# Nanobody mutations at the surface of a Flavobacteriaceae toxin

The target is a toxin from Flavobacteriaceae: MSKYVLAQEAENDIEEIFEFGEYKFGKAQAISYLIQMEEYFVLLAENPGIGKKRNEIKEGLFSLPYVSHIIFYRILENHIRIVRVLYGGRDLVRFLK

The starting nanobody, numbered sequentially rather than by an antibody scheme: EVQLVESGGGLVQPGGSLTLSCAASGSTDNIVYSAWYRQAPGKKRELVAGINADDDTNYADSVKGRFTISRDNAKNSVYLQMNSLRAEDTAVYYCAVVALLAPKLQHWGQGTLVTVSS

This is the structural model for those sequences.
Amino acid sequence: MSKYVLAQEAENDIEEIFEFGEYKFGKAQAISYLIQMEEYFVLLAENPGIGKKRNEIKEGLFSLPYVSHIIFYRILENHIRIVRVLYGGRDLVRFLK
Amino acid sequence: EVQLVESGGGLVQPGGSLTLSCAASGSTDNIVYSAWYRQAPGKKRELVAGINADDDTNYADSVKGRFTISRDNAKNSVYLQMNSLRAEDTAVYYCAVVALLAPKLQHWGQGTLVTVSS
Repeated sequence: MSKYVLAQEAENDIEEIFEFGEYKFGKAQAISYLIQMEEYFVLLAENPGIGKKRNEIKEGLFSLPYVSHIIFYRILENHIRIVRVLYGGRDLVRFLK
Repeated sequence: EVQLVESGGGLVQPGGSLTLSCAASGSTDNIVYSAWYRQAPGKKRELVAGINADDDTNYADSVKGRFTISRDNAKNSVYLQMNSLRAEDTAVYYCAVVALLAPKLQHWGQGTLVTVSS
């Protein structure tokens, strides 16, 4: 049985993404963006091997692009942990350390 | 939409080898993961092998060292080389791909039967 959990930092990232999306594009589009993002989390939980290895950032870290953001996760024994969801134009090393 | 066609299944003796092929067509540009699953009678479908866009591979413990997944991007194809086949490997083998930025993220072929029997 495959499942995902969100780290607190990822929950904060997602809240920030929603607030920006609501401001920029309106509530309906911001909600749709998050619903589709959760579909990606489910996909990753079922298929953890999809993501790119990001050991150059931190050992055991994986990433998957989602639209203009990058989902970062770790693979654990019985689940995956979504650790961050960051805008792709950011300094990833700074925000992931 | 992505269409997947598996081939290469058949009857083989224990200890033998087969190569399965999966050809993808349609909207293939966003495929980031290809995998082989299998389902034996009365059992749940299980992952056998997968390969991602960076050519990182993963295998079920039961097939490590005997099966090899590979990909040919020019032909939009993925392959499963199966060596040292055992009766327990008898199953319908399904190709599956994950395509991002599409209404449907995961796509499946119709399956190809592999029978390992003396």

All structures and binding outcomes here are predictions, with no measured affinities behind them.

## The CDR2 and CDR3 loops

Q: What happens when the nanobody's CDR2 takes Asp54 to Tyr and Asp56 to Glu?

A: The pair is predicted to boost binding, and this design becomes the parent for further mutations. Asp54 only grazes Lys52 in a toxin loop, whereas Tyr54 rests against it. Glu56 keeps the contact with the toxin's Lys53 and adds a hydrogen bond to its backbone. A ring suits lysine's hydrocarbon stem, and glutamate reaches farther than aspartate, so either could help. Elsewhere, the nanobody's Gln106 gains a hydrogen bond to the toxin's Asn47, while its Leu100 leaves toxin Leu64 and its Leu101 loses a backbone hydrogen bond to toxin Tyr40.

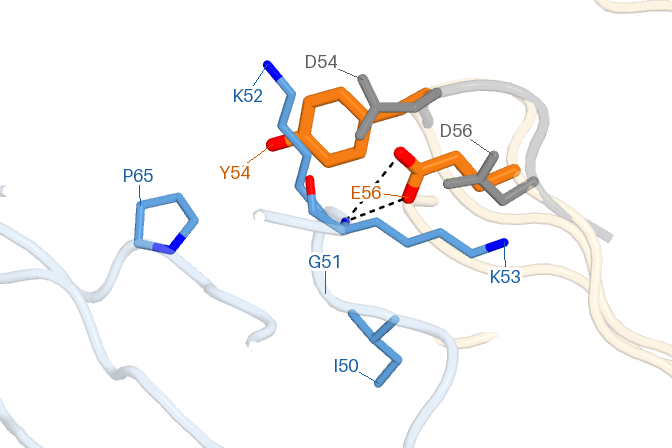
Asp54 to Tyr and Asp56 to Glu near the toxin's Lys52 and Lys53, with old side chains gray, new ones orange and toxin residues blue. Each close-up shows one of several predicted models, with close polar atoms joined by dashes; the discussion ignores those that don't recur across predictions.

Q: How does the parent respond to Tyr54 to Gln with Leu105 to Ile in CDR3?

A: Predicted binding is much weaker. Gln54 still meets the toxin's Lys52, and Ile105 keeps toxin Leu43 while adding Tyr40. The nanobody's Gln106 loses its hydrogen bond to toxin Asn47. That loss, the missing ring or isoleucine's different branching might be responsible.

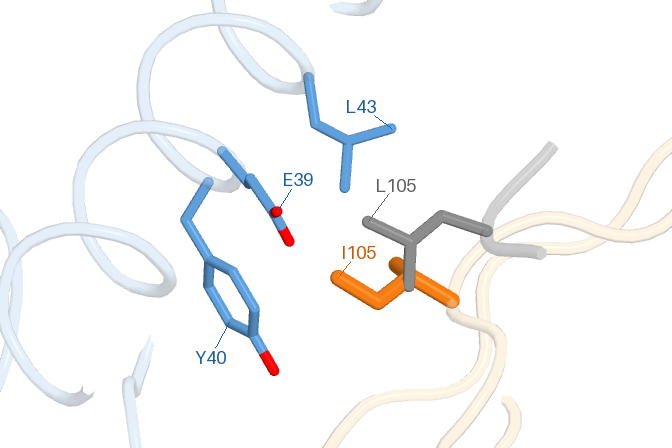
Leu105 to Ile beside the toxin's Glu39, Tyr40 and Leu43.

Q: What about Glu56 to Trp with Leu105 to Val?

A: This design is far less likely to bind, by the model. It cannot be placed reliably, so its contacts are unknown. Tryptophan may fail to replace glutamate's bond to the toxin's Lys53 backbone, and valine may fall short of toxin Leu43.

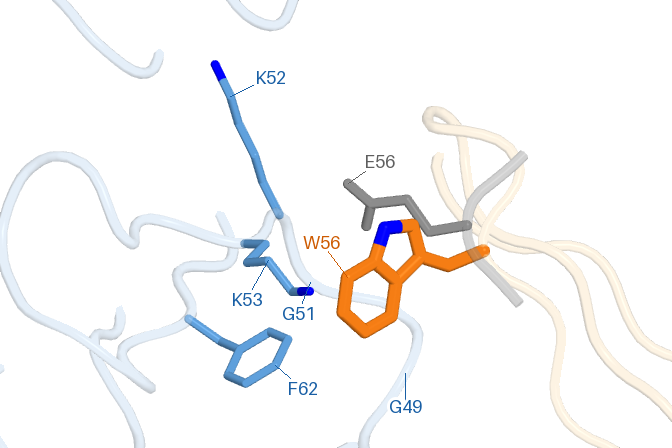
Glu56 to Trp with the toxin's Lys52, Lys53 and Phe62.

Q: What comes of Asn52 to Trp in CDR2 and Gln106 to Ser in CDR3?

A: The mutations are predicted to be very harmful, and no dependable bound structure emerges. In the parent, Asn52 hydrogen bonds to the backbone of the toxin's Gly49 and Gly51 and touches Ile50 between them. A bulky ring probably cannot reproduce that close polar fit. Serine may also be too short to reach toxin Asn47.

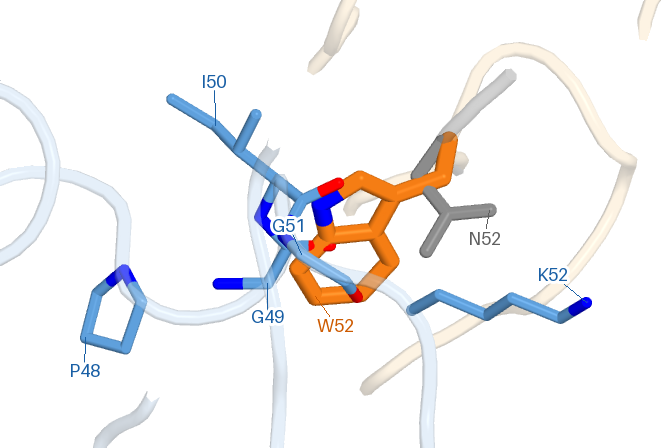
Asn52 to Trp, overlaid on the parent's pose, by the toxin's Gly49, Ile50 and Gly51.

## Around the toxin's Tyr40, Leu43 and Ile50

Q: How do Tyr33 to Phe in CDR1 and Val98 to Phe in CDR3 fare?

A: They are predicted to diminish binding. Phe33 retains the toxin's Asn47, Gly49 and Ile50, while Phe98 keeps toxin Leu43 and Ile50 and adds Asn47. Their neighbors shift: the nanobody's Leu105 leaves toxin Leu43, and its Gln106 trades the Asn47 hydrogen bond for contact with that leucine. Although nanobody Leu101 regains its bond to toxin Tyr40, the larger residue at 98 may crowd CDR3.

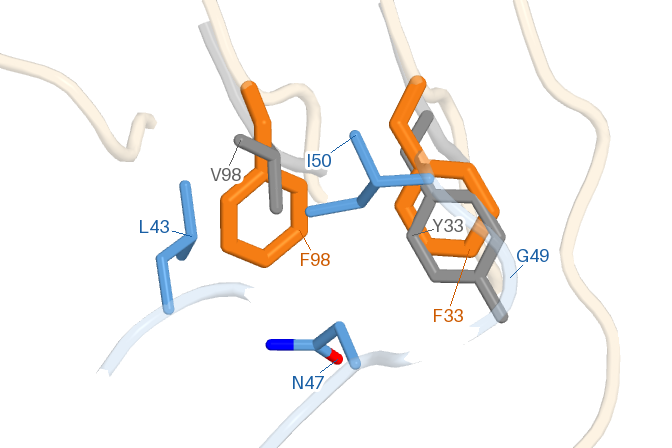
Tyr33 to Phe and Val98 to Phe near the toxin's Leu43, Asn47 and Ile50.

Q: What do Leu100 to Tyr and Gln106 to Met do in CDR3?

A: Predicted binding is stronger, and this design is the new parent. Where Leu100 touches only the toxin's Tyr40, Tyr100 also reaches toxin Pro65 and Leu92 and hydrogen bonds to the backbone of Pro65 and Val67. Tyrosine plausibly suits this site by offering a ring to nonpolar side chains and a hydroxyl to exposed backbone. Met106 exchanges the bond to toxin Asn47 for nonpolar contact with Leu43, and the backbone bond from nanobody Leu101 to toxin Tyr40 returns. Either mutation may contribute.

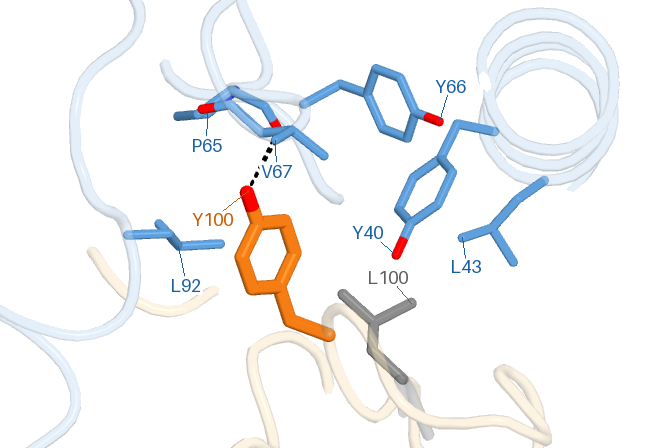
Leu100 to Tyr among the toxin's Tyr40, Pro65, Val67 and Leu92.

## The toxin's exposed backbone and Phe95

Q: What follows from Tyr54 to Phe and Asn58 to Gln in CDR2?

A: The model makes this design less likely to bind. Phe54 keeps the toxin's Lys52 and adds Phe95, and Gln58 hydrogen bonds to the backbone of toxin Gly49, which Asn58 only brushes. These added contacts do not explain the decline.

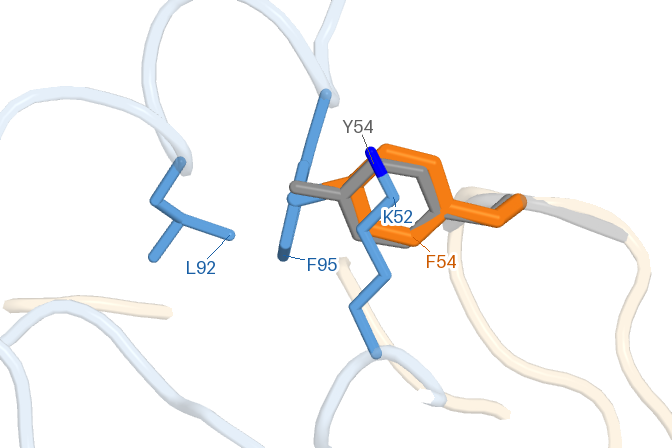
Tyr54 to Phe beside the toxin's Lys52, Leu92 and Phe95.

Q: And Tyr33 to Phe paired with Ala53 to Ser in CDR2?

A: Predicted binding falls sharply. Phe33 touches the same toxin residues as tyrosine, but Ser53 loses alanine's contact with the toxin's Phe95. A polar hydroxyl may sit poorly against that ring, though the change at 33 could also matter.

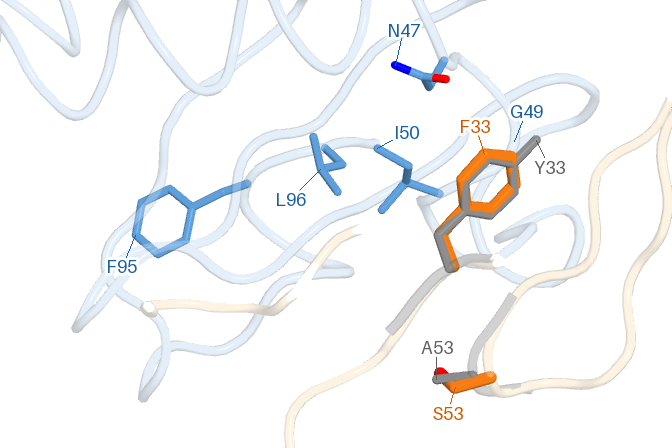
Tyr33 to Phe and Ala53 to Ser with the toxin's Asn47, Ile50 and Phe95.

Q: What is the effect of Glu56 to Asp with Tyr100 to Thr?

A: Together they are predicted to diminish binding greatly. Asp56 stays against the toxin's Lys53 without bonding to its backbone. Thr100 keeps only toxin Tyr40, giving up Pro65, Val67 and Leu92. Both replacements seem too short to reach the backbone groups that the parent uses.

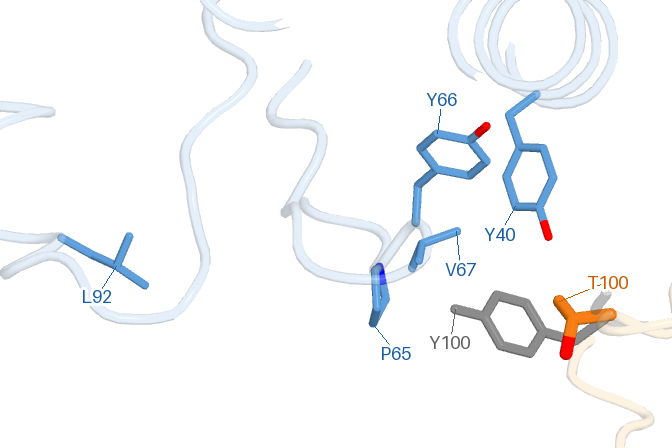
Tyr100 to Thr near the toxin's Tyr40, Pro65 and Val67.

Q: How does a design with Asn52 to Met and Val98 to Tyr compare?

A: It is much less likely to bind, by the model, and its position on the toxin is uncertain. Methionine lacks the amide that suits the backbone of the toxin's Gly49 and Gly51. Tyrosine may be too large for valine's place beside toxin Leu43 and Ile50.

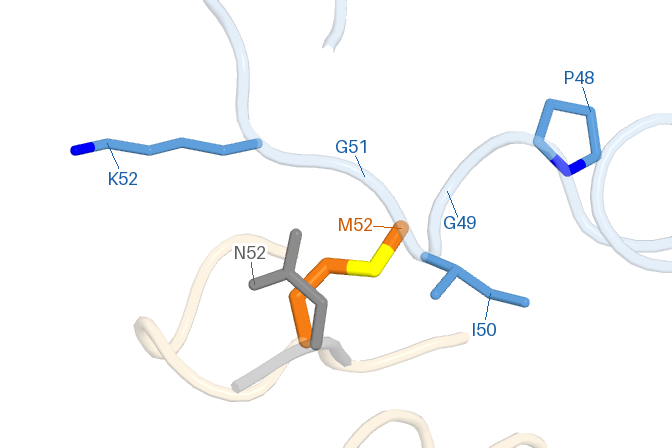
Asn52 to Met, overlaid on the parent's pose, by the toxin's Gly49, Ile50 and Gly51.

Q: Where do Asn58 to Ile and Tyr100 to His lead?

A: The pair is predicted to be harmful. Ile58 makes fuller contact with the toxin's Gly49. His100 touches toxin Tyr40 and Leu96 and hydrogen bonds to Tyr40, but the backbone bonds to Pro65 and Val67 disappear. The smaller ring may be only a partial substitute for tyrosine.

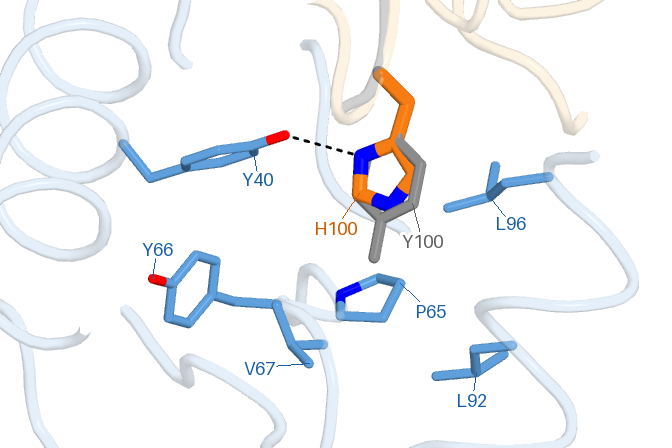
Tyr100 to His among the toxin's Tyr40, Pro65, Val67 and Leu96.

## CDR1 and CDR3 against the toxin's helices

Q: What results from Val32 to Ile in CDR1 and Pro103 to Glu in CDR3?

A: These mutations are predicted to be helpful, and the design takes over as parent. Val32 lies against the toxin's Leu92, whereas Ile32 meets toxin Ile50, which the nanobody's Val98 no longer touches. Neither proline nor glutamate at 103 holds a lasting contact. The larger nonpolar side chain at 32 may fit better, but an effect of Glu103 on loop shape or charge is also possible.

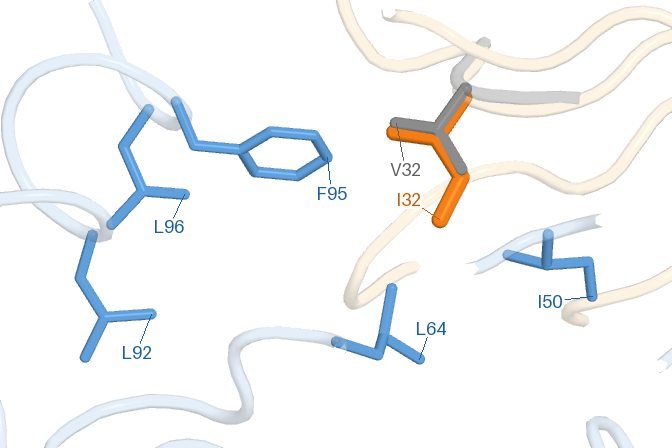
Val32 to Ile near the toxin's Ile50, Leu92 and Phe95.

Q: What if Tyr33 to Phe comes with Leu105 to Phe?

A: Predicted binding is weaker. Phe33 again preserves tyrosine's contacts. Leu105 touches the toxin's Tyr40 and Leu43 in this parent, and Phe105 adds Glu39 on the same helix, so the contacts give no clear cause. Every design with Phe33 fares worse, hinting that the hydroxyl matters, but that mutation never appears alone.

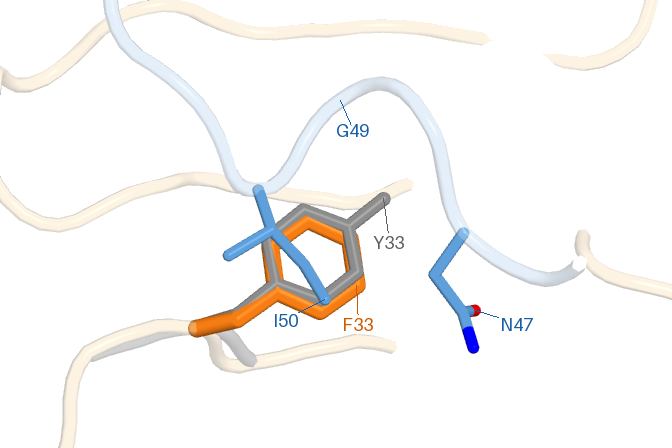
Tyr33 to Phe beside the toxin's Asn47, Gly49 and Ile50.

Q: How does CDR3 take Val98 to Trp and Tyr100 to Arg?

A: The combination is predicted to be very harmful. Trp98 keeps the toxin's Leu43 and adds Ile50. In this parent, Tyr100 lies against toxin Tyr40 and Leu96 and bonds to the Val67 backbone, whereas Arg100 merely skims Tyr40 and Pro65. Losing the tyrosine's fit is a likely cost, and bulk at 98 may add to it.

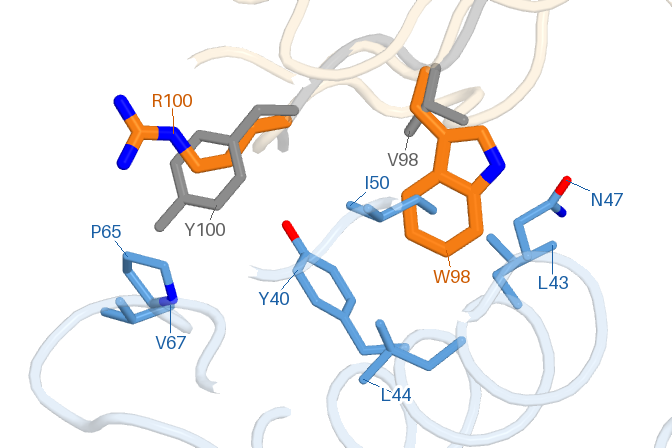
Val98 to Trp and Tyr100 to Arg with the toxin's Tyr40, Leu43, Ile50 and Pro65.

## The toxin's lysine loop and the interface rim

Q: What happens with Glu56 to Asp and Met106 to Gln, both starting residues?

A: Predicted binding becomes far weaker. Glu56 here touches the toxin's Lys52 and Lys53 and bonds to the latter's backbone, while Asp56 only rests against Lys53. Both methionine and glutamine at 106 make just glancing contact around toxin Leu43 and Asn47. This points to the shorter reach at 56, without isolating it.

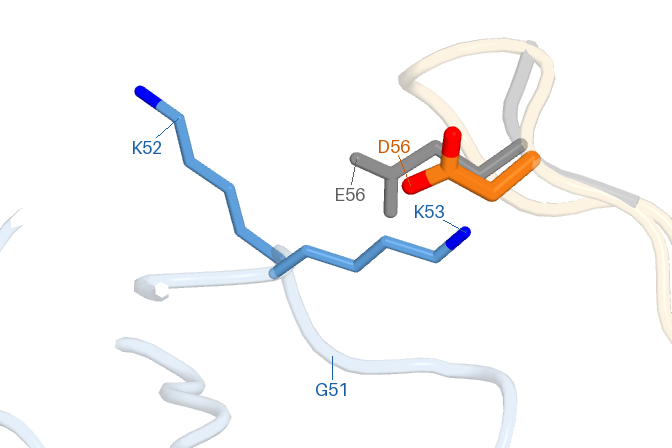
Glu56 to Asp beside the toxin's Gly51, Lys52 and Lys53.

Q: What do Thr57 to Leu in CDR2 and Lys104 to Glu in CDR3 bring?

A: They are predicted to be harmless but offer no clear gain, so the parent stays. Neither position engages the toxin consistently, before or after, which may explain the tolerance. The nanobody's Glu56 loses contact with toxin Lys52 at no evident cost.

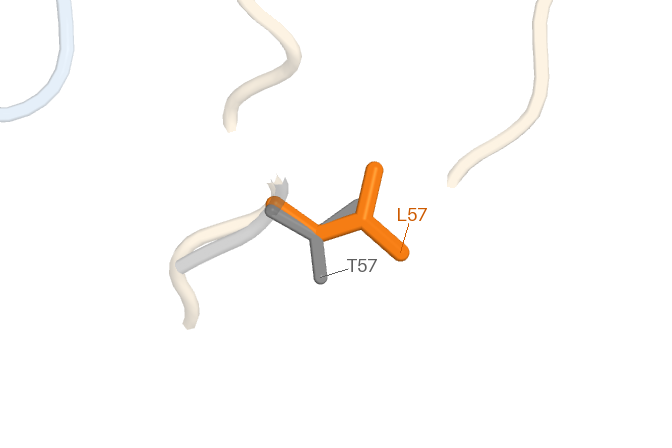
Thr57 to Leu, with no toxin residue near enough to be drawn.

Q: How do Glu56 to Trp and Tyr100 to Gly turn out?

A: By the model, this design is far less likely to bind, and it has no trustworthy placement. The mutations remove the side chains that bond to the backbone of the toxin's Lys53 and Val67. Glycine also offers no ring to toxin Tyr40 and may loosen CDR3.

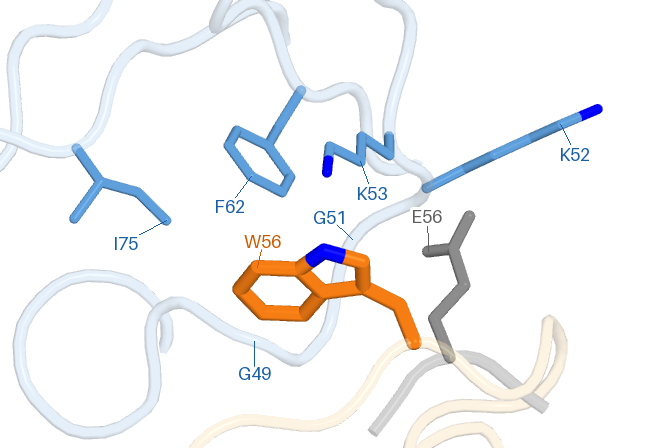
Glu56 to Trp near the toxin's Lys52, Lys53 and Phe62.

## The whole interface

The best design carries Val32 to Ile, Asp54 to Tyr, Asp56 to Glu, Leu100 to Tyr, Pro103 to Glu and Gln106 to Met. Its predicted binding is far stronger than the starting nanobody's, and its interface is modelled with confidence.

Its sequence is: EVQLVESGGGLVQPGGSLTLSCAASGSTDNIIYSAWYRQAPGKKRELVAGINAYDETNYADSVKGRFTISRDNAKNSVYLQMNSLRAEDTAVYYCAVVAYLAEKLMHWGQGTLVTVSS

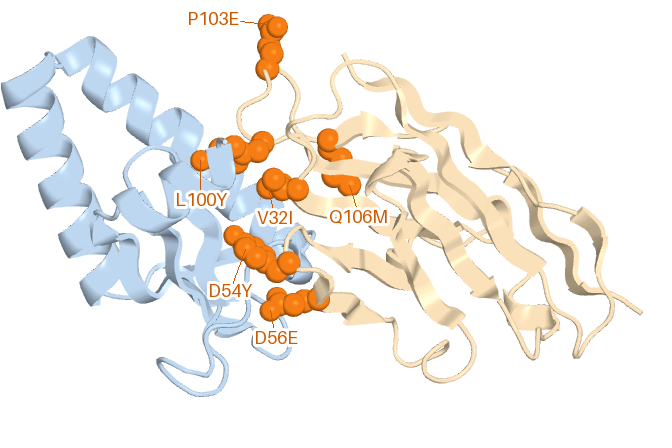
The final complex, with the toxin pale blue, the nanobody pale orange and side chains that differ from the start as orange spheres.

The predictions favor a binder that hydrogen bonds to the toxin's exposed backbone while covering the nonpolar surface nearby. In CDR2, that means a compact amide, Asn52, at toxin Gly49 and Gly51, a ring, Tyr54, along toxin Lys52, and the reach of Glu56 to the Lys53 backbone. In CDR3, Tyr100 supplies a ring for toxin Tyr40 and Leu96 and a hydrogen bond to Val67.

Around these, the predictions favor moderate aliphatic side chains: Ile32 at toxin Ile50, Val98 at toxin Leu43, Leu101 at toxin Tyr66, and Leu105 at toxin Tyr40 and Leu43. The nanobody's Tyr33 and framework Tyr37 both engage toxin Asn47, while its positions 57 and 104 appear tolerant.

They disfavor bulky replacements at nanobody positions 52 and 98, aspartate or tryptophan at 56, serine at 53, and the tested substitutes for Leu105 and the tyrosines at 33, 54 and 100. Because the mutations come in pairs, each single-position preference is an inference. Added contact alone is a poor guide, since several designs touch more of the toxin yet have weaker predicted binding.